Engineer: The target is a bacterial YdeI/OmpD-associated family protein, with this sequence: MTDLGDNLAVWHGASESVEGVPAIRAEHVQAWRDWLSANSYTVPEIWLIIHDRGAGTPSVGFHDAIEHALCFGWVDSRAVRRDHDSVYVAFAPRHPSTVWGPASRRRAERMIEAGLMRPPGQHLIDQARAAGTWEAPKDARARS

The starting minibinder is: MSIEEKIKEIAEEALRVAKENGFTEVEREFYLDRFEDVGGYFTERDLEIARELLKEVKEEAKKR

Computed backbone of the complex, before any changes:
């Protein structure tokens, strides 16, 4: 049946869920960006099914998925094995107080330079800069 | 959670997953990205520890 948000079986290619959260497919980057554009403001979490490149099932790749999620203010959080050549990767909005790591900062910079950053992602970056959580501390030694 | 504890937690989860079934390509990418993203907060010693653990994860993932 067909109501988006009420039944996982009817969401765009989503016939699965993990822990009560819908799992969806995106065959390529534009499909993933289209989903994020339509849903990232209202959906609290989704699993993205990502296949290995040699699997024979079209799928956006992991690095593309996290780069474009960041543009919409979303982040990956955990991974659960789906089968021998695919994984569920959880995506949800990034919390505004989360400190940005070096990989995340480089990713954001690439997306800005490419003209692909969207307002929600830029807003989180602006907030992090204002709050002092954009730049990693110079010395992060554990104190024991 | 301290940064050192975050490194250990990531490494332990990655090793557990790899030992059970090896890694898919996506799992390898996921755990490598997490290591790299916490690395800018660590001392050189913490980074060396993380690199050593990452080598173990990569070696476990190569056992088919």
């Amino acid at each position: 049946m067909t109501d988006l948000g009420d039944n996982l079986a009817v969401w765009h290619g989503a016939s699965e869920s993990v822990e009560g959260v819908p799992a969806i497919r995106a065959e390529h980057v534009q499909a993933w960006r289209d989903w994020l554009s339509a849903n990232s403001y209202t959906v609290p979490e989704i699993w993205l099914i990502i296949h290995d490149r040699g699997a024979g099932t079209p799928s956006v790749g992991f690095h593309d998925a996290i780069e474009h999620a960041l543009c919409f203010g979303w982040v990956d959080s955990r991974a659960v094995r789906r089968d021998h050549d695919s994984v569920y990767v959880a995506f949800a909005p990034r919390h505004p107080s989360t400190v940005w790591g070096p990989a995340s900062r480089r990713r954001a910079e690439r997306m800005i330079e490419a003209g692909l950053m969207r307002p929600p992602g830029q807003h989180l970056i602006d907030q992090a800069r204002a709050a002092g959580t954009w730049e990693a501390p110079k010395d992060a030694r554990a104190r024991s | 959670m301290s940064i050192e504890e975050k490194i250990k937690e990531i490494a332990e989860e990655a090793l557990r997953v790899a030992k059970e079934n090896g890694f898919t390509e996506v799992e390898r990418e996921f755990y490598l990205d997490r290591f790299e993203d916490v690395g800018g907060y660590f001392t050189e010693r913490d980074l060396e520890i993380a690199r050593e653990l990452l080598k173990e994860v990569k070696e476990e993932a190569k056992k088919r």

Analyst: Every structure and binding outcome here is a model's prediction, not a measurement.

Engineer: Take R34W. In the binder's second helix, R34 lies against target S77 and hydrogen-bonds to its backbone. Is the variant predicted to bind less well than the starting design?

Analyst: No, better binding is predicted, and this becomes the parent sequence. Tryptophan loses the hydrogen bond and only grazes target D76 and S77, so the contacts don't explain the gain.

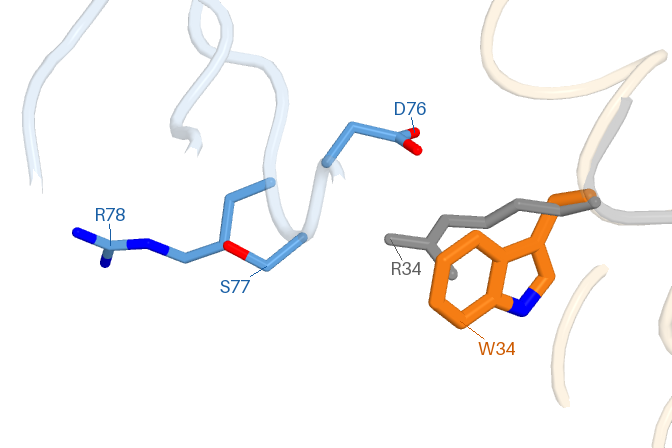
R34W near target D76, S77 and R78, with the old side chain gray, the new one orange and target residues blue. Each close-up shows one of several predicted models, with close polar atoms joined by dashes; some don't hold up in repeat predictions, and the text doesn't count them.

Engineer: Next come F30Y, Y41I and F42W. F30, in the second helix, rests on target F62, S77, R78 and A79. In the following loop, Y41 hydrogen-bonds to target W100 and R105 and touches residues including P102 and P137, while F42 makes a backbone hydrogen bond to target R143. Do these mutations compromise recognition?

Analyst: Yes, predicted recognition is worse. The binder shifts, Y30 loses target S77, and both loop residues give up their hydrogen bonds, with I41 brushing target K138 and W42 resting on it. Those losses may matter, but no single mutation can be blamed.

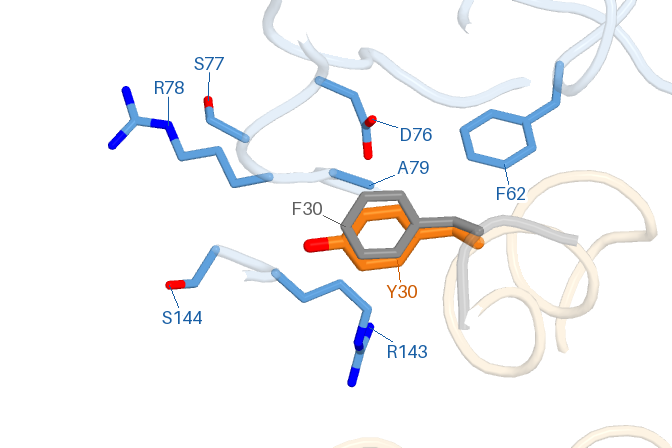
F30Y with target residues including F62, S77, R78 and A79.

Engineer: E27, in the second helix, touches target V87. Should E27L be considered a downgrade from the parent sequence?

Analyst: Yes, a large predicted downgrade, with no reliable binding arrangement. Leucine might seem to suit a valine neighbor, but target R81 is also close and forms a salt bridge with E27 in the starting design. Losing the negative charge may be the problem.

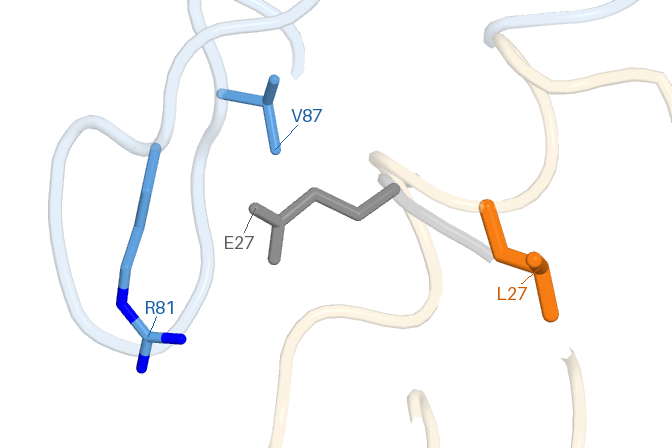
E27L overlaid on the parent's pose, beside target R81 and V87.

Engineer: F30V changes the ring that lies across target F62 and strand residues S77 to A79. Is the variant predicted to lose affinity?

Analyst: Yes, predicted affinity falls. Valine still reaches target F62 and A79 but misses S77 and R78, and binder V26 loses target F62. New contacts from binder W34 to target D76 and R78 don't compensate. Valine is probably too small to cover this surface.

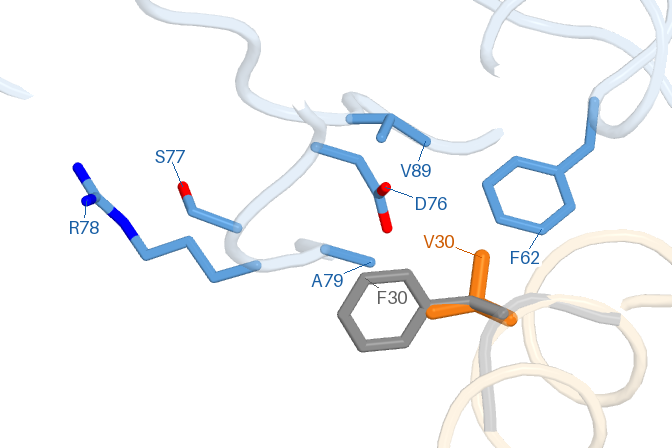
F30V with target residues including F62, S77, R78 and A79.

Engineer: Consider E27P, E36K and D37N, all in the second helix. E27 touches target V87, and E36 grazes target P102 and A103. D37 sits against target G101, A103 and S104, hydrogen-bonding to the A103 and S104 backbone and the S104 side chain. What do they do to computed affinity?

Analyst: They reduce predicted affinity sharply, and the model cannot place the binder with confidence. Proline may distort the helix, and the other mutations remove negative charge near target R107. Their effects can't be separated.

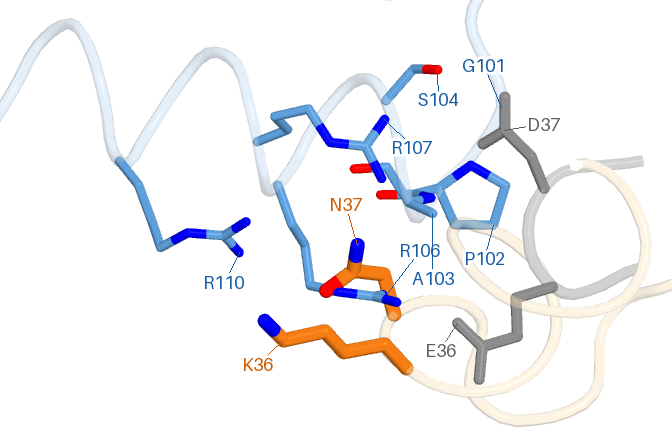
D37N and E36K overlaid on the parent's pose, near target G101 to S104 and R107.

Engineer: D37I alone replaces the aspartate bonded to target A103 and S104. Is weaker binding expected?

Analyst: Yes, far weaker binding is predicted, with no dependable pose. Those residues lie at the start of a target helix, where exposed backbone NH groups welcome a carboxylate. Isoleucine cannot accept hydrogen bonds, which probably leaves those groups without a partner.

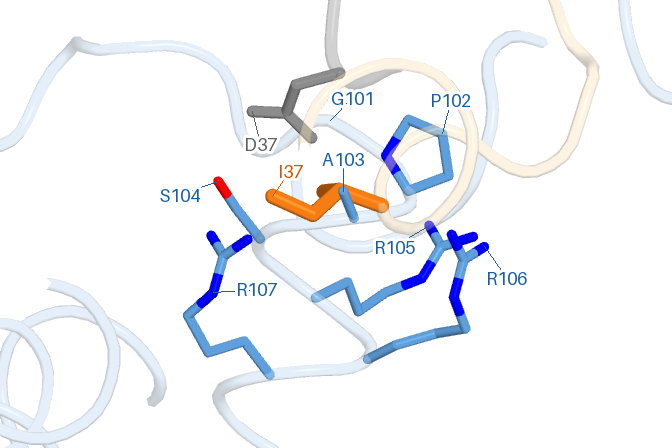
D37I overlaid on the parent's pose, near target G101 to R107.

Engineer: E27D shortens the side chain touching target V87 while keeping its charge. Does it compromise recognition?

Analyst: Yes, severely in the prediction, and no convincing complex emerges. So charge alone is not enough. With leucine also faring badly, the position seems to need both glutamate's reach and its acidic tip, although aspartate's lower helix propensity could contribute.

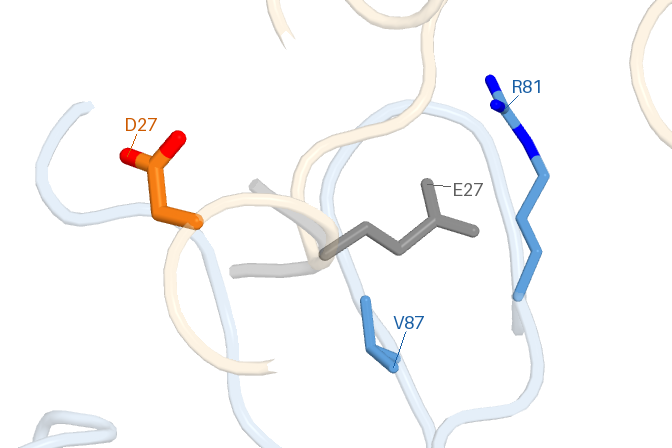
E27D overlaid on the parent's pose, beside target R81 and V87.

Engineer: Now E29Q, D33N and W34R, along the second helix. E29 touches target F62 and forms a salt bridge with target R53. D33 pairs with target R107 but sits near the like charge of target D76. W34 skims target D76 and S77. Is this a downgrade?

Analyst: No, a predicted upgrade, and the new parent sequence. Q29 rests on target F62 and H63, N33 touches F62 and hydrogen-bonds to R107, and R34 just reaches S77. Position 34 is back to its starting residue, so the advantage over the starting design belongs to the two amides jointly. They give up salt bridges, but plausibly sit more comfortably against an aromatic ring, and N33 avoids repelling D76.

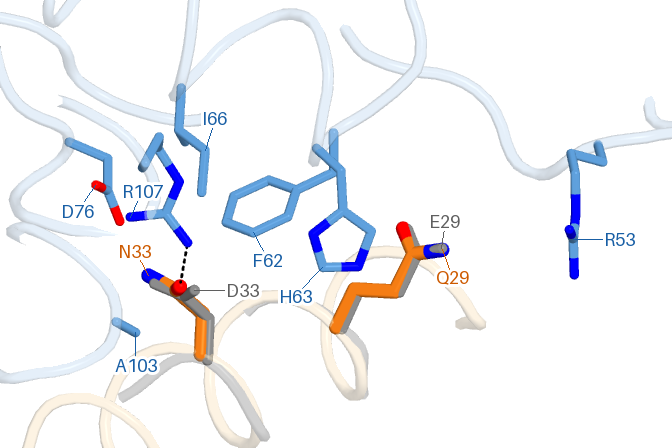
D33N and E29Q with target residues including R53, F62, H63, D76 and R107.

Engineer: Try S2T, Q29E, N33D and Y41E. S2, at the binder's N-terminus, has no stable target contact. Q29 touches target F62 and H63, and N33 touches F62 and bonds to R107. Y41 now lies along target E135, A136 and P137, hydrogen-bonding to the E135 backbone. Is this variant expected to lose affinity?

Analyst: Yes, affinity is predicted to drop. E29 keeps the same neighbors, and D33 regains both the salt bridge to target R107 and the unfavorable closeness to D76. Neither T2 nor E41 holds a contact. That fits a preference for amides at 29 and 33, though losing the tyrosine could also explain it.

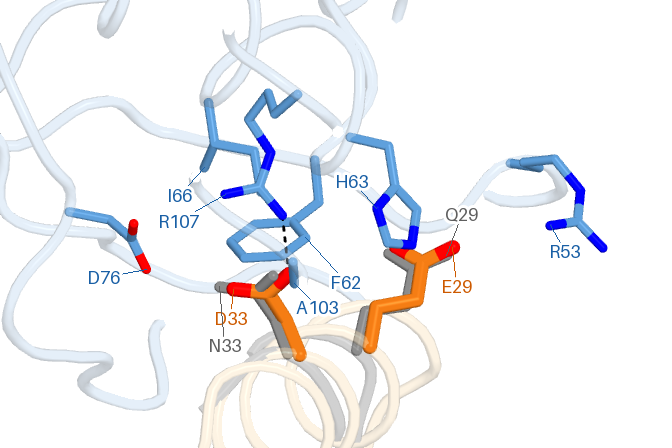
N33D and Q29E with target residues including F62, H63, D76 and R107.

Engineer: Take D37Y with the loop mutations V38I, G39A and Y41F. D37 bonds to target A103 and S104, V38 grazes target P102, G39 has no regular partner, and Y41 lies along target E135 to P137. What happens to modelled affinity?

Analyst: Predicted affinity is about the same, and the parent sequence stays. Y37 hydrogen-bonds to target D76 instead, and binder R34 gains a salt bridge and a hydrogen bond there. F41 keeps target A136 and P137, while I38 and A39 make no lasting contact. The new bonds to D76 may offset those lost, so D37 is replaceable in at least this combination.

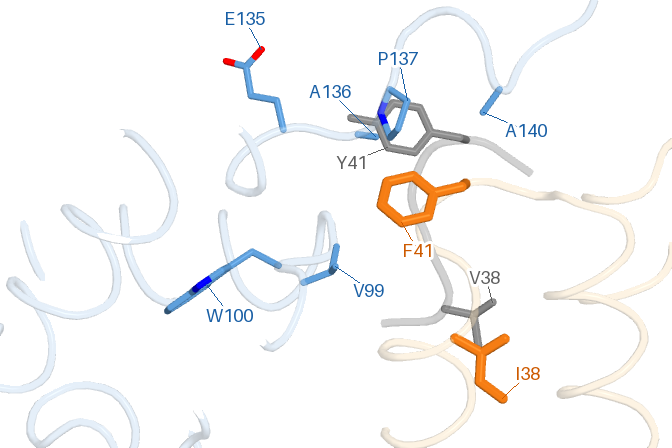
Y41F and V38I with target residues including E135, A136 and P137.

Engineer: Next are N21H, L32E and Y41D. N21 in the first helix and L32 in the second have no steady hold on the target, while Y41 touches target E135 to P137. Is this variant expected to bind less well than the parent sequence?

Analyst: Yes, weaker binding is predicted. H21 gains a backbone hydrogen bond to target R81, and binder E27 a salt bridge to it. E32 stays unengaged, and D41 retains only target P137. Lost tyrosine contacts may outweigh the gains, but this design doesn't isolate them.

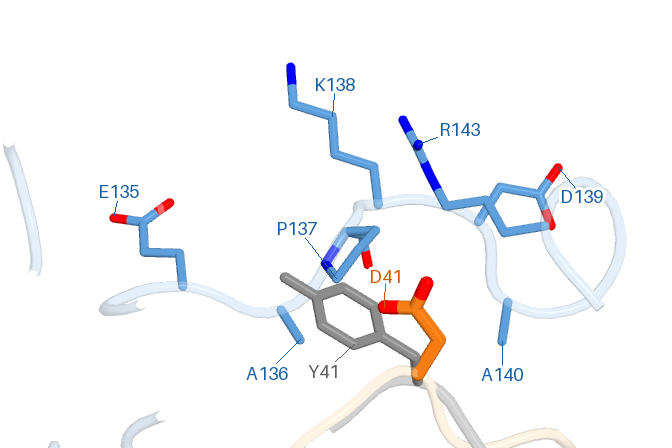
Y41D near target residues including E135, A136, P137 and K138.

Engineer: V38I alone enlarges a loop residue that hardly reaches target P102. Does it compromise recognition?

Analyst: Yes, modelled recognition suffers. Isoleucine makes the same marginal contact. Elsewhere, binder Y41 loses its hydrogen bond to target E135, while binder T24 and E27 gain contacts with target R81. The extra bulk may nudge the loop, but the contacts give no clear cause.

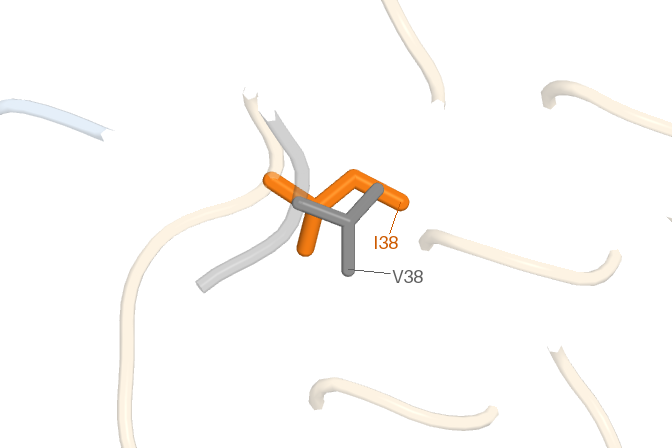
V38I, with no target residue close enough to be drawn.

Engineer: Y41D alone replaces the tyrosine lying along target E135 to P137. Is that a downgrade?

Analyst: Yes, a predicted downgrade. Aspartate only brushes target P137 and K138, and binder E25 loses its salt bridge to target R53, though contacts with target R81 increase. In this parent sequence, the ring's contacts appear to be useful.

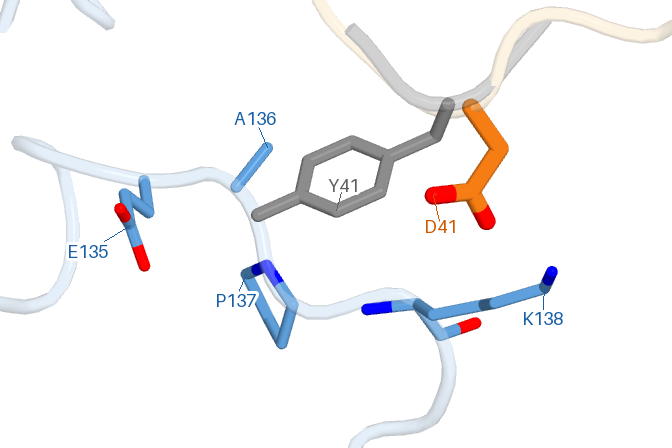
Y41D beside target E135, A136, P137 and K138.

Engineer: Consider E25F, Q29G, V38I and G39N. E25, early in the second helix, hydrogen-bonds with target D52 and R53 and forms a salt bridge with R53, despite D52's like charge. Q29 touches target F62 and H63, V38 grazes target P102, and G39 has no consistent contact. Does the variant lose predicted affinity?

Analyst: Yes, the predicted loss is large, and the binder's placement is uncertain. Phenylalanine cannot form the salt bridge, and glycine removes a contacting side chain while tending to loosen helices. Either could contribute, as could the loop mutations.

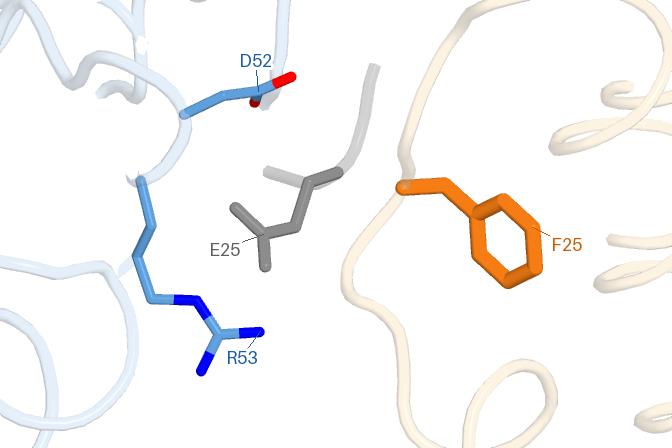
E25F overlaid on the parent's pose, beside target D52 and R53.

Engineer: Now F23L, R34F, E36R and D37G. F23, in the loop before the second helix, makes no stable target contact. R34 skims target S77, E36 skims target P102 and A103, and D37 bonds to A103 and S104. What do these do to computed affinity?

Analyst: They lower predicted affinity greatly, leaving no trustworthy pose. Glycine has no side chain to bond with the start of the target helix, and R36 brings positive charge toward its arginines. Both are plausible causes, but neither is isolated.

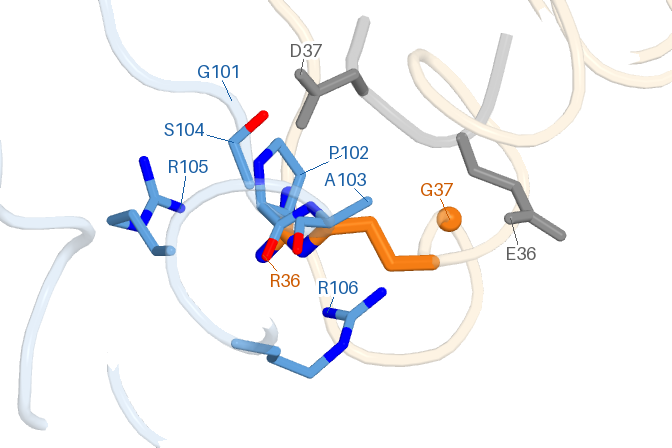
D37G and E36R overlaid on the parent's pose, near target G101 to R106.

Engineer: Take E25N, V26N, R34N and G40F. E25 engages target D52 and R53. V26 nestles against target I50, F62 and V87, with a backbone hydrogen bond to D52. R34 grazes target S77, and the loop's G40 grazes target P102 and R105. Is weaker binding predicted?

Analyst: Yes, much weaker binding is expected, with no well-defined complex. Putting polar asparagine into the hydrophobic patch around V26 is a likely cost, as is losing E25's charge, though the other mutations may share the blame.

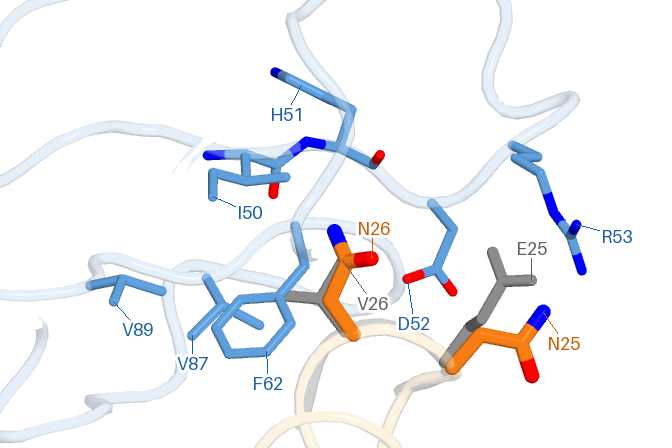
V26N and E25N overlaid on the parent's pose, near target I50, D52, R53, F62 and V87.

Engineer: Next are E27D, D37E and R64H. E27 touches target R81 and V87, D37 bonds to target A103 and S104, and the binder's C-terminal R64 sits near the like charge of target R81. Is recognition compromised?

Analyst: Yes, predicted recognition is far worse. Yet E37 hydrogen-bonds to target G101 and S104, and H64 to target R81. D27 scarcely reaches target V87, and binder Y41 loses its bond to target E135. E27D is the main suspect because it is so damaging alone in an earlier parent sequence.

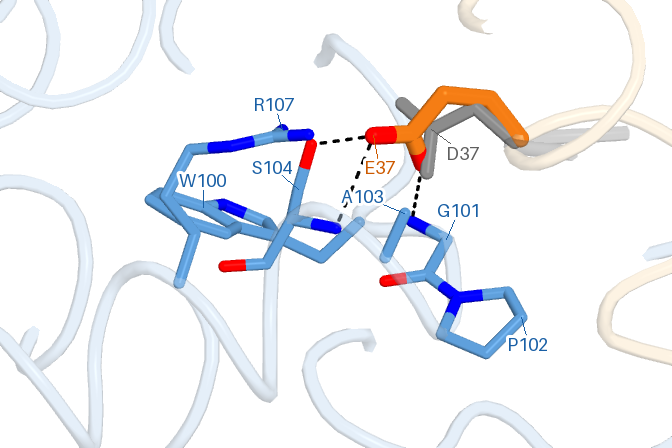
D37E with target residues including G101, A103, S104 and R107.

Engineer: Consider V17I, V38I, Y41D and R51K. V17 in the first helix and R51 in the third have no steady target contact. V38 grazes target P102, and Y41 lies along target E135 to P137. Is this a downgrade?

Analyst: No, a predicted upgrade, so all these mutations are kept. I38 still only brushes target P102, and I17, D41 and K51 hold no target contact. V38I and Y41D are each unfavorable alone, and the contacts don't explain the reversal. An effect on the binder's own fold is possible, but no single mutation can take the credit.

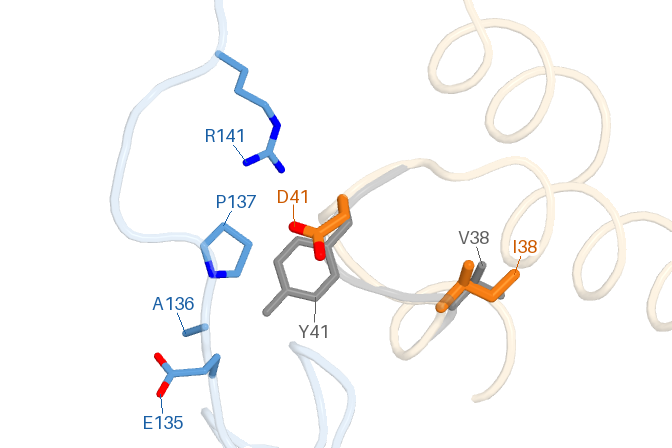
Y41D and V38I with target E135, A136, P137 and R141.

Engineer: Which design is best overall?

Analyst: That one, which carries V17I, E29Q, D33N, V38I, Y41D and R51K. It has a confidently modelled interface and is predicted to bind far better than the starting design.

Its sequence is: MSIEEKIKEIAEEALRIAKENGFTEVERQFYLNRFEDIGGDFTERDLEIAKELLKEVKEEAKKR

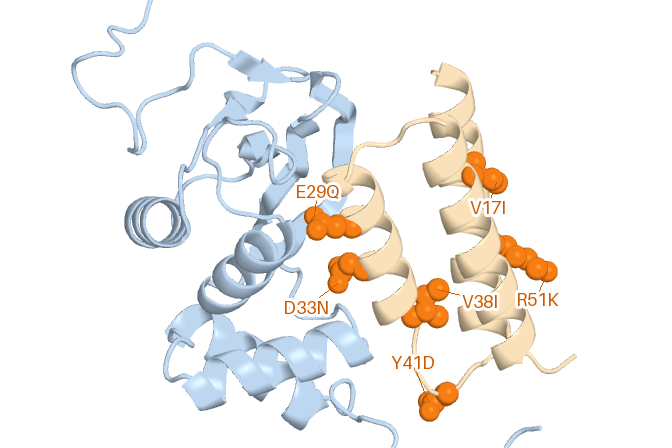
The final complex, with the target pale blue, the binder pale orange and side chains that differ from the start as orange spheres.

Engineer: What does this target want from a binder?

Analyst: The predictions favor an interface carried by the binder's second helix. At its center, hydrophobic V26 meets target I50, F62 and V87, and a large ring, F30, spans target F62 and S77 to A79. Beside them, E25 pairs with target R53, and a full-length glutamate at 27 reaches target R81 and V87. Neutral amides at 29 and 33 are favored as a pair, lying against target F62, with N33 bonding to R107. Aspartate at 37 suits the start of the target helix at A103 and S104, though tyrosine is tolerated in one combination.

The predictions argue against leucine or aspartate at 27, valine at 30 and isoleucine at 37. Less certainly, they disfavor a polar residue at 26, losing the charge at 25, and proline or glycine in this helix. Loop positions 38 and 41 depend on the rest of the sequence, so mutations there are best judged in combination.